# Side-chain substitutions in a minibinder against a Salinimicrobium universal stress protein

The site on this universal stress protein from Salinimicrobium poses a mixed chemical problem. Nonpolar side chains from a helix and neighboring strands lie among charged residues, beside a strand edge with backbone groups available for hydrogen bonding. A binder has to cover this surface while compensating any polar groups that it removes from water.

Target sequence: MKKILVAINIEKNADRLIAKAEEIAQAFGSKIWILHVSEPDPDDYLGLEAGPQYAQDKRVENRKKEGELVKRMAENLRQKNIEAEAVQLKGSTVKMIKKEVQNINADLLIAGHHKKNFFYDMFVGSIKQELIDDLDVPVLLVPVKHRS

Starting 71-residue binder: MTDEELIEYVYEQYPDIVRILKILGYNELKVEEDGTLRAYKPDDEDPSGKMLAVIDKNGKLKLYIPILPEN

Backbone model:
């Protein structure tokens, strides 16, 4: 258990997922990668920048702010003597998680899920099942609450 | 395979997972009637909210751990 990938939602589940990763990393001496996946730009589908320049600038600014938050989360772990890196990718969440698991050769994936029903909330359709089956990596699903 | 043999197999083949379950407080293992292995906390008798580590009939480990906060 040397390499832990934590796929976070910055606004909802990051603290809880990172806390579980920290507990495991302290026991195993693991390195943590904190992954944030941002939504693809509309222009990625059209091959052109979409919308007014103001809207494009705001999306770039938001992604920069998100990247800075993820870097701070990794630095907080390093201050606790846990090796950590921040990773920001743009694209489909499932595809980018699979890519990063393979890129770092992760031993464990930690991800969040929204609990409404025990078994069905653990699996959101075939996408979550595909992620587990294709990776051959244990997946720790941490239940998270909606923002109230 | 007996329940004890299945549990021993998990201890031998998946030692990191067993240690993770212990760290998270899921240290009681039970073999269910469908052949799945479930992990429980010592004080929790409700299996619907517990961590589930599953070894299927093909020997593949499936780890579905919904970690619930203590109330």
């Amino acid at each position: 258990m040397k390499k832990i990938l934590v796929a976070i939602n910055i606004e909802k589940n990051a603290d809880r997922l990172i806390a579980k990763a920290e507990e495991i990393a302290q026991a195993f001496g693991s390195k943590i990668w904190i992954l944030h996946v941002s939504e693809p730009d509309p222009d990625d589908y059209l091959g052109l920048e979409a919308g007014p320049q103001y809207a494009q600038d705001k999306r770039v600014e938001n992604r920069k702010k998100e990247g800075e938050l993820v870097k701070r989360m990794a630095e907080n772990l390093r201050q606790k003597n846990i090796e950590a890196e921040a990773v920001q990718l743009k694209g489909s969440t499932v595809k980018m998680i699979k890519k990063e698991v393979q890129n770092i050769n992760a031993d464990l994936l930690i991800a969040g899920h929204h609990k409404k029903n025990f078994f069905y909330d653990m699996f959101v359709g075939s996408i979550k099942q595909e992620l587990i089956d294709d990776l051959d990596v244990p997946v720790l699903l941490v239940p998270v609450k909606h923002r109230s | 395979m007996t329940d004890e043999e299945l549990i021993e197999y998990v201890y031998e083949q998946y030692p990191d997972i067993v240690r993770i379950l212990k760290i998270l407080g899921y240290n009681e293992l039970k073999v269910e009637e469908d052949g799945t292995l479930r992990a429980y906390k010592p004080d929790d008798e409700d299996p619907s909210g517990k961590m589930l580590a599953v070894i299927d009939k093909n020997g593949k480990l499936k780890l579905y751990i919904p970690i619930l906060p203590e109330n």

All structures are computed, and the effect of each substitution is inferred from how a model rates the predicted interface, with nothing measured. Each design is made from, and compared with, the parent, meaning the best design so far.

## 1. Ile17→Lys

With Ile17→Lys in its second helix, the binder is predicted to bind worse. Ile17 rests against target Pro138, whereas the lysine cannot be placed reliably. A charge probably suits this nonpolar spot poorly, and the starting design remains the parent.

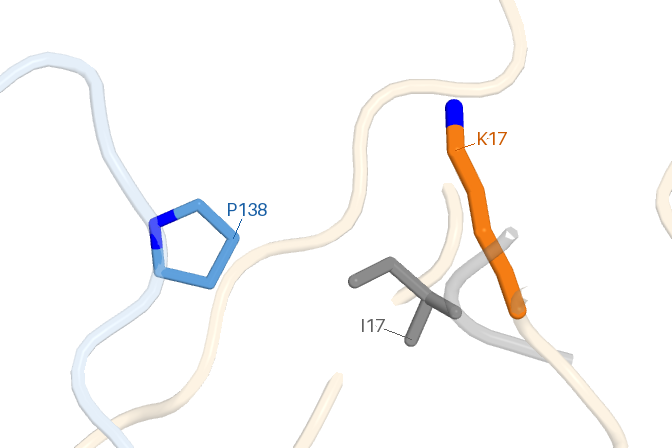
Ile17→Lys beside target Pro138, with the old side chain gray, the new one orange and the target blue. Each close-up shows one of several predicted models, with close polar atoms joined by dashes; the text goes by what most predictions agree on, which may be fewer bonds.

## 2. Tyr9→Phe, Ile65→Leu, Ile67→Leu

Tyr9→Phe, Ile65→Leu and Ile67→Leu leave the modelled interaction about unchanged and are not kept. In the binder's C-terminal loop, Leu65 adds target Val142, while Leu67 gives up target Leu140 and only grazes His113 and Lys115. These changes may offset each other. Position 9 stays off the interface.

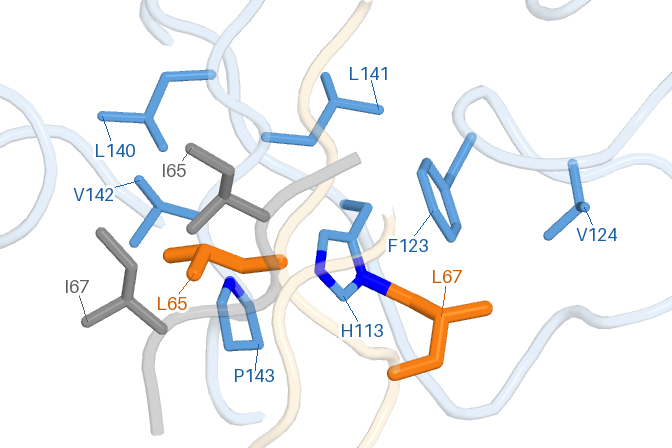
Ile65→Leu and Ile67→Leu with target His113, Leu140 and Val142.

## 3. Leu24→Phe, Lys50→Ala, Ile67→Glu

The calculation favors Leu24→Phe, Lys50→Ala and Ile67→Glu, and this design becomes the parent. In the second helix, Leu24 only brushes target Lys20, Glu23 and Leu140, whereas Phe24 packs against these and Ile24. Glu67 trades target Leu140 for Pro143, and position 50 makes no lasting contact.

The binder also shifts, bringing Tyr14 onto target Pro138 and pairing the Leu61 backbone with target Val139. The larger ring plausibly fills the space between the target's helix and strand, although its contribution is not isolated here.

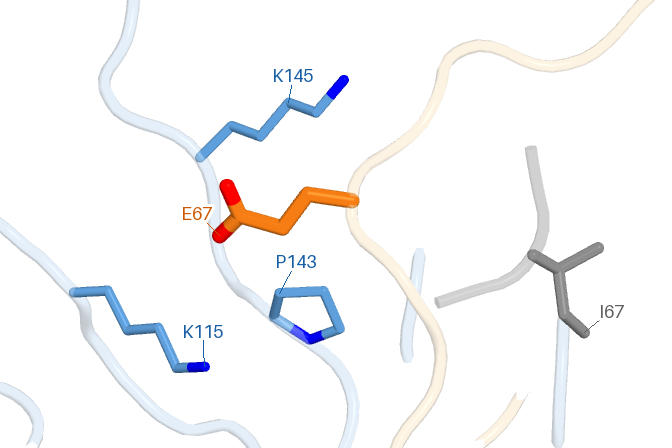
Ile67→Glu near target Lys115, Pro143 and Lys145, with the old binder overlaid on the new pose.

## 4. Ile17→Met

Ile17→Met makes the design far more likely to bind, by the model, and is carried forward. Met17 keeps the contact with target Pro138 and extends to Leu108, suggesting that a longer, flexible nonpolar chain reaches surface that isoleucine cannot. Elsewhere, the Ile65 backbone gains a hydrogen bond to target His113, and Leu63 stops packing against target Leu140.

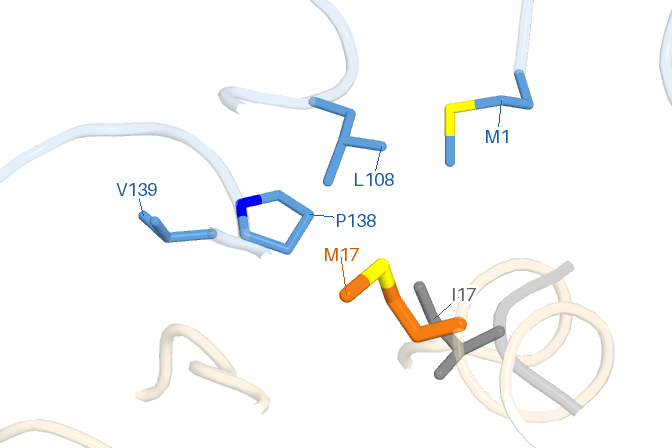
Ile17→Met with target Leu108 and Pro138.

## 5. Met17→Gln, Phe24→Leu, Lys41→Arg, Glu67→Leu

The modelled interaction gets much weaker with Met17→Gln, Phe24→Leu, Lys41→Arg and Glu67→Leu. In a shifted pose, Gln17 loses target Leu108, and Leu24 retains only target Leu140. Leu67 lies against target Pro143, while position 41 remains out of contact. Reduced nonpolar packing at 17 and 24 is a likely cause, but the effects cannot be separated.

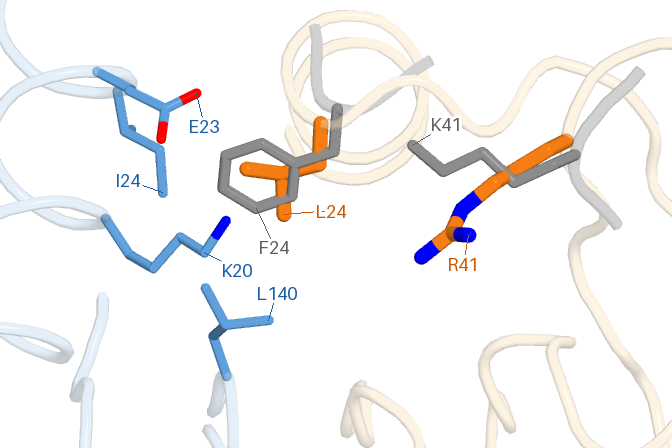
Phe24→Leu and Lys41→Arg, with target Lys20, Glu23, Ile24 and Leu140.

## 6. Leu52→Ile

Leu52→Ile, in the binder's third strand, is strongly disfavored by the calculation. Neither isomer holds a contact with the target, so the contacts do not explain the result.

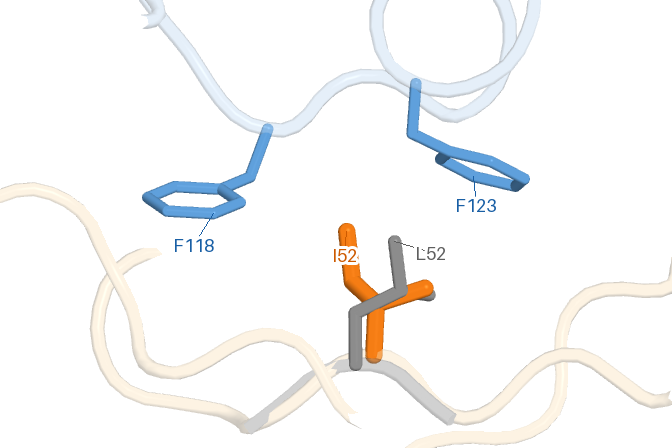
Leu52→Ile with target Phe118 and Phe123.

## 7. Asn27→Pro, Asp56→Thr, Lys62→Ala, Tyr64→Val

The design carrying Asn27→Pro, Asp56→Thr, Lys62→Ala and Tyr64→Val is predicted to bind better and becomes the parent. Unlike Asp56, Thr56 in the third strand meets target Gln129, Ile132 and Asp133, hydrogen-bonding to the last, as binder Asn58 now also does. Removing a negative charge near that aspartate may permit the closer approach, though no design tests this alone.

In the fourth strand, Ala62 gives up most of the lysine's packing against target Val139 and Leu141, while Val64 adds target His113. Position 27 stays off the interface.

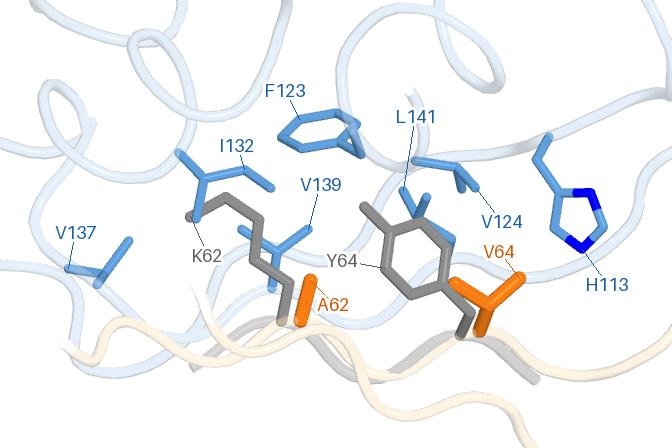
Tyr64→Val and Lys62→Ala with target His113, Val139 and Leu141.

## 8. Ile20→Val, Thr56→Val, Pro66→Ala, Glu70→Val

Ile20→Val, Thr56→Val, Pro66→Ala and Glu70→Val make binding much less likely, by the model. Val20 still touches target Ile24 and Phe28, Ala66 meets target Phe118 and Leu141, and position 70 remains free. The binder shifts, however, and positions 56 and 58 lose their hydrogen bonds to target Asp133. Valine resembles threonine in shape but lacks its hydroxyl, which may account for part of the loss.

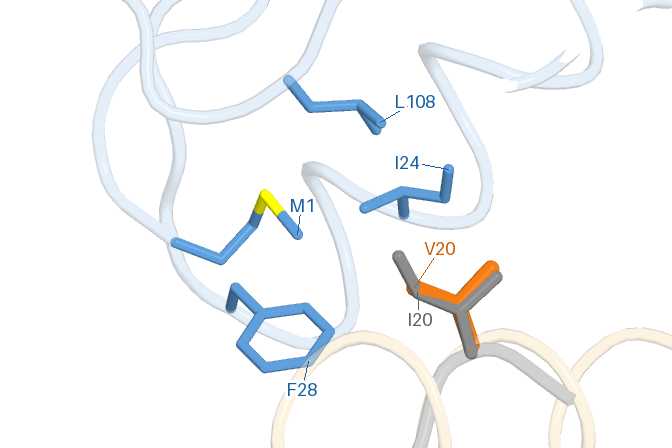
Ile20→Val with target Ile24 and Phe28.

## 9. Lys60→Tyr

The calculation is roughly indifferent to Lys60→Tyr in the fourth strand, so lysine stays. Its salt bridge to target Asp136 gives way to ring packing against Asp136, Val137 and Pro138. Binder Asn58 gains hydrogen bonds while Thr56 loses its bond to target Asp133, in what appears to be an even exchange.

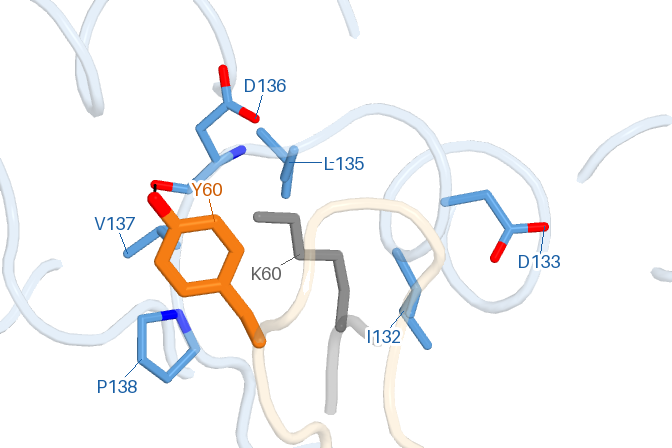
Lys60→Tyr with target Asp136, Val137 and Pro138.

## 10. Phe24→Leu, Leu61→Ile, Ala62→Lys, Glu67→Val

Combining Phe24→Leu, Leu61→Ile, Ala62→Lys and Glu67→Val gives a design predicted to bind far worse. The pose moves, Leu24 loses the target helix, and Ile61 lacks the backbone hydrogen bond to target Val139. Added contacts, from Lys62 to target Ile132 and Leu135 and from Val67 to target Val142, apparently fail to compensate.

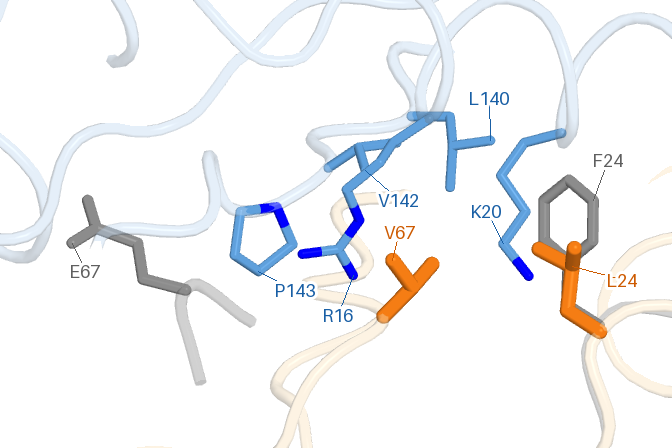
Glu67→Val and Phe24→Leu near target Lys20, Leu140 and Pro143, with the old binder overlaid on the new pose.

## 11. Arg19→Lys, Ala62→Lys, Ile65→Tyr

With Arg19→Lys, Ala62→Lys and Ile65→Tyr, the modelled interaction weakens sharply. Lys19 lacks the arginine's hydrogen bond to the backbone of target Ala27. Tyr65 bonds to target Lys20 but leaves Leu140, and Lys62 settles against target Val139. Binder Thr56 also loses much of its packing and its bond to target Asp133. Any of these losses could contribute.

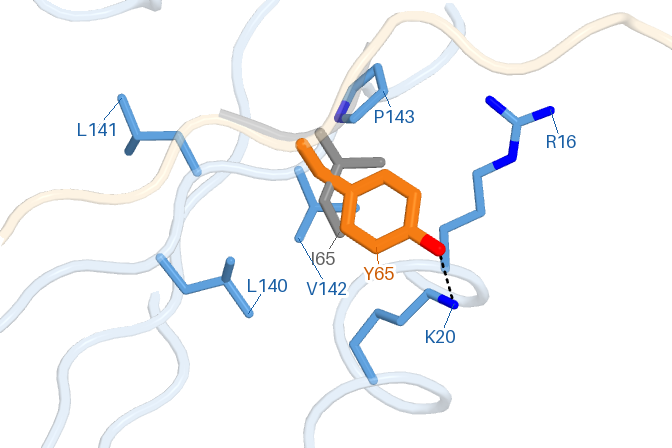
Ile65→Tyr with target Lys20, Leu140 and Val142.

## 12. Leu52→Ala

After Leu52→Ala, the design is predicted to bind about as well as the parent, which is retained. Neither residue engages the target steadily. Since alanine is tolerated, the isoleucine result on an earlier parent may reflect a poor fit of its branched shape within the binder.

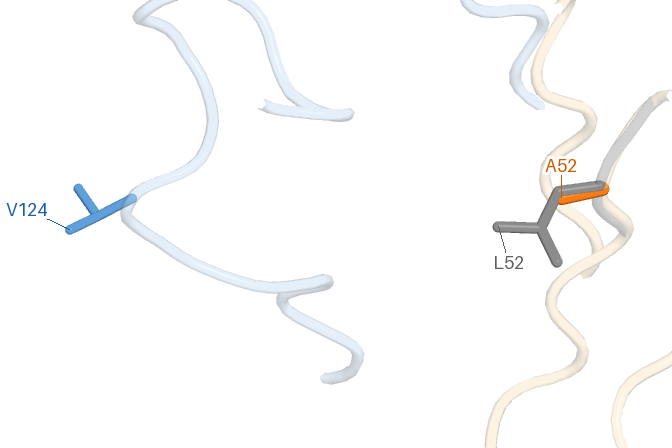
Leu52→Ala with target Val124.

## 13. Arg19→Ile, Val54→Ile, Glu67→Asp

Arg19→Ile, Val54→Ile and Glu67→Asp leave binding about as likely, by the model, and are not adopted. Ile19 keeps target Phe28 without the bond to Ala27, Ile54 just reaches target Ile132, and Asp67 stays on target Pro143. The arginine's hydrogen bond thus seems dispensable in this combination.

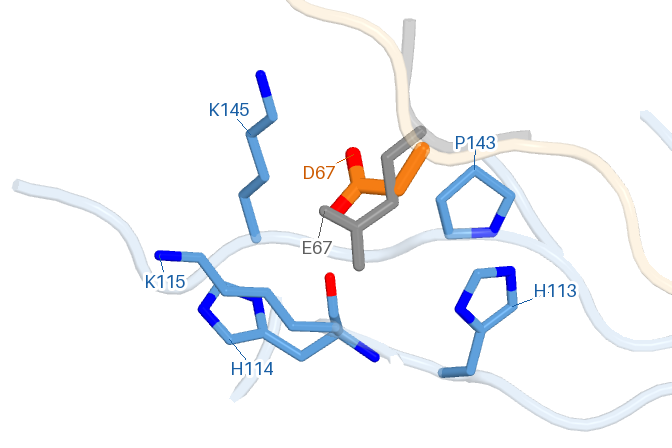
Glu67→Asp with target Lys115, Pro143 and Lys145.

## 14. Phe24→His, Ile65→Val, Glu67→Phe

The calculation strongly disfavors Phe24→His, Ile65→Val and Glu67→Phe. His24 hydrogen-bonds to target Lys20 but loses Glu23, Ile24 and Leu140. The shorter Val65 loses target Lys20 and Leu140, while Phe67 adds target His114. Withdrawing from Leu140 at both 24 and 65 is a plausible cause.

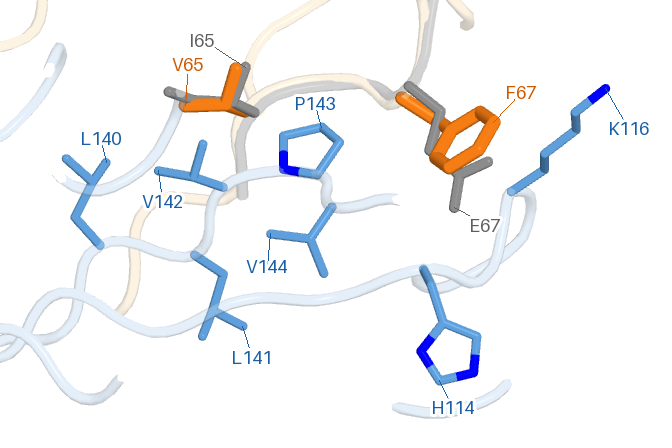
Ile65→Val and Glu67→Phe with target His114, Leu140 and Pro143.

## 15. Phe24→Met, Asn58→His, Ala62→Tyr, Glu70→Trp

Together, Phe24→Met, Asn58→His, Ala62→Tyr and Glu70→Trp weaken the modelled interaction. Met24 holds target Ile24 and Leu140 but releases Lys20 and Glu23, and Thr56 loses some packing. These losses may outweigh the new hydrogen bonds from His58 and Tyr62 to the target backbone, and the contact of Trp70 with target Arg16 and Pro143.

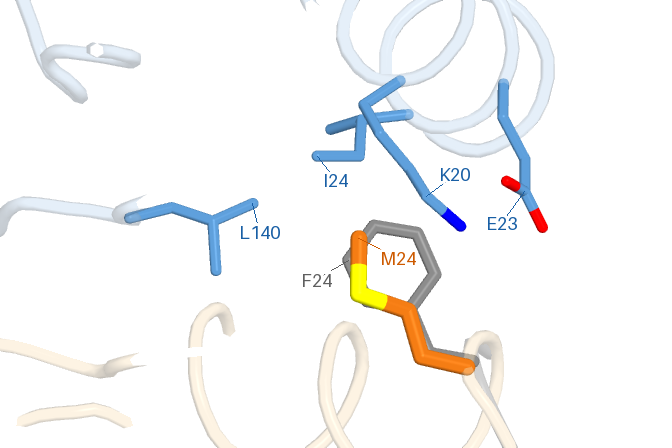
Phe24→Met with target Lys20, Glu23, Ile24 and Leu140.

## 16. Ile23→Ser, Asn58→Ala, Ile65→Tyr

A binder with Ile23→Ser, Asn58→Ala and Ile65→Tyr is less likely to bind, by the model. Ser23 no longer covers target Ala27, and Ala58 loses the hydrogen bond to target Asp133. Tyr65 again bonds to target Lys20, while binder Phe24 comes off target Leu140. Both the smaller side chains and crowding by the tyrosine could play a part.

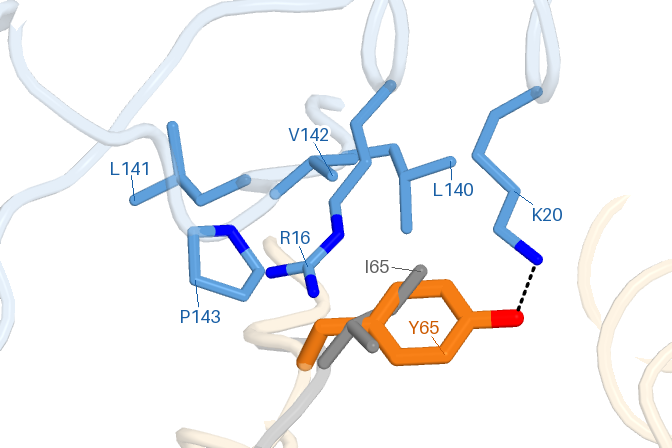
Ile65→Tyr with target Lys20, Leu140 and Pro143.

## 17. Phe24→Lys

With Phe24→Lys alone, the design is predicted to bind much worse. Lys24 forms a salt bridge with target Glu23, but sits near the like charge of target Lys20 and reproduces none of the ring's packing. Despite its charged residues, this patch appears to favor nonpolar cover over an ion pair.

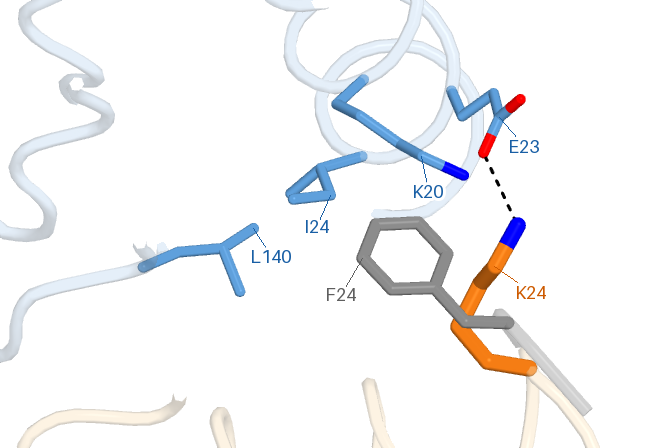
Phe24→Lys with target Lys20, Glu23, Ile24 and Leu140.

## 18. Leu61→Phe, Leu63→Tyr, Val64→Ala

Leu61→Phe, Leu63→Tyr and Val64→Ala, all in the fourth strand, are heavily disfavored by the calculation. Backbone pairing with target Val139 and Leu141 persists, Tyr63 adds target Leu140, and Ala64 exchanges target His113 for Phe123. These contacts do not explain so large a drop; the rings may fit poorly within the binder.

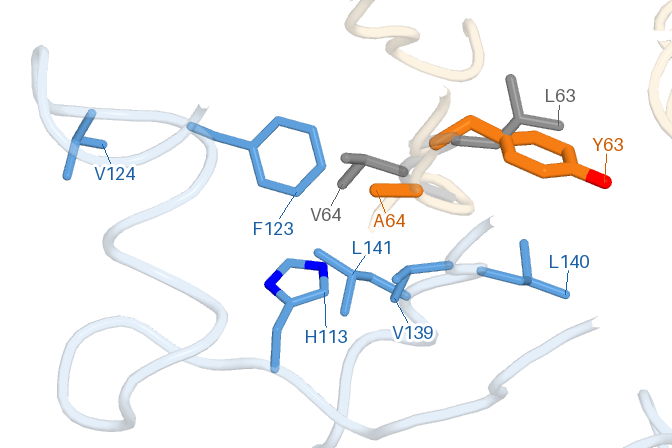
Leu63→Tyr and Val64→Ala with target His113, Phe123, Leu140 and Leu141.

## The final design and what the target favors

Design 7 is the best overall and is predicted to bind far better than the start. It carries Ile17→Met, Leu24→Phe, Asn27→Pro, Lys50→Ala, Asp56→Thr, Lys62→Ala, Tyr64→Val and Ile67→Glu.

Final sequence: MTDEELIEYVYEQYPDMVRILKIFGYPELKVEEDGTLRAYKPDDEDPSGAMLAVITKNGKLALVIPELPEN

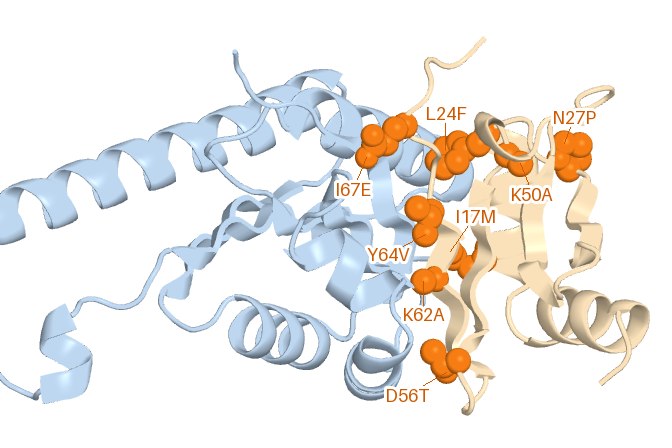
The final complex, with the target pale blue, the binder pale orange and side chains that differ from the start as orange spheres.

The predictions most clearly favor a nonpolar face on the binder's second helix, with methionine at 17 reaching target Leu108 and Pro138, and phenylalanine at 24 spanning target Lys20, Glu23, Ile24 and Leu140. They also favor designs in which the backbones of Leu61, Leu63 and Ile65 pair with target Val139 and Leu141, Ile65 covers target Leu140, and neutral hydrogen-bond donors at 56 and 58 face target Asp133. Support for these latter features comes from combined substitutions and is less certain.

Binder positions 19, 60 and 67 tolerate some variety. The predictions argue against lysine at 17 or 24 and isoleucine at 52 and, more tentatively, against other replacements for Phe24 or aromatic rings at 61 and 63. They generally do not reward a new hydrogen bond or salt bridge gained at the expense of nonpolar packing.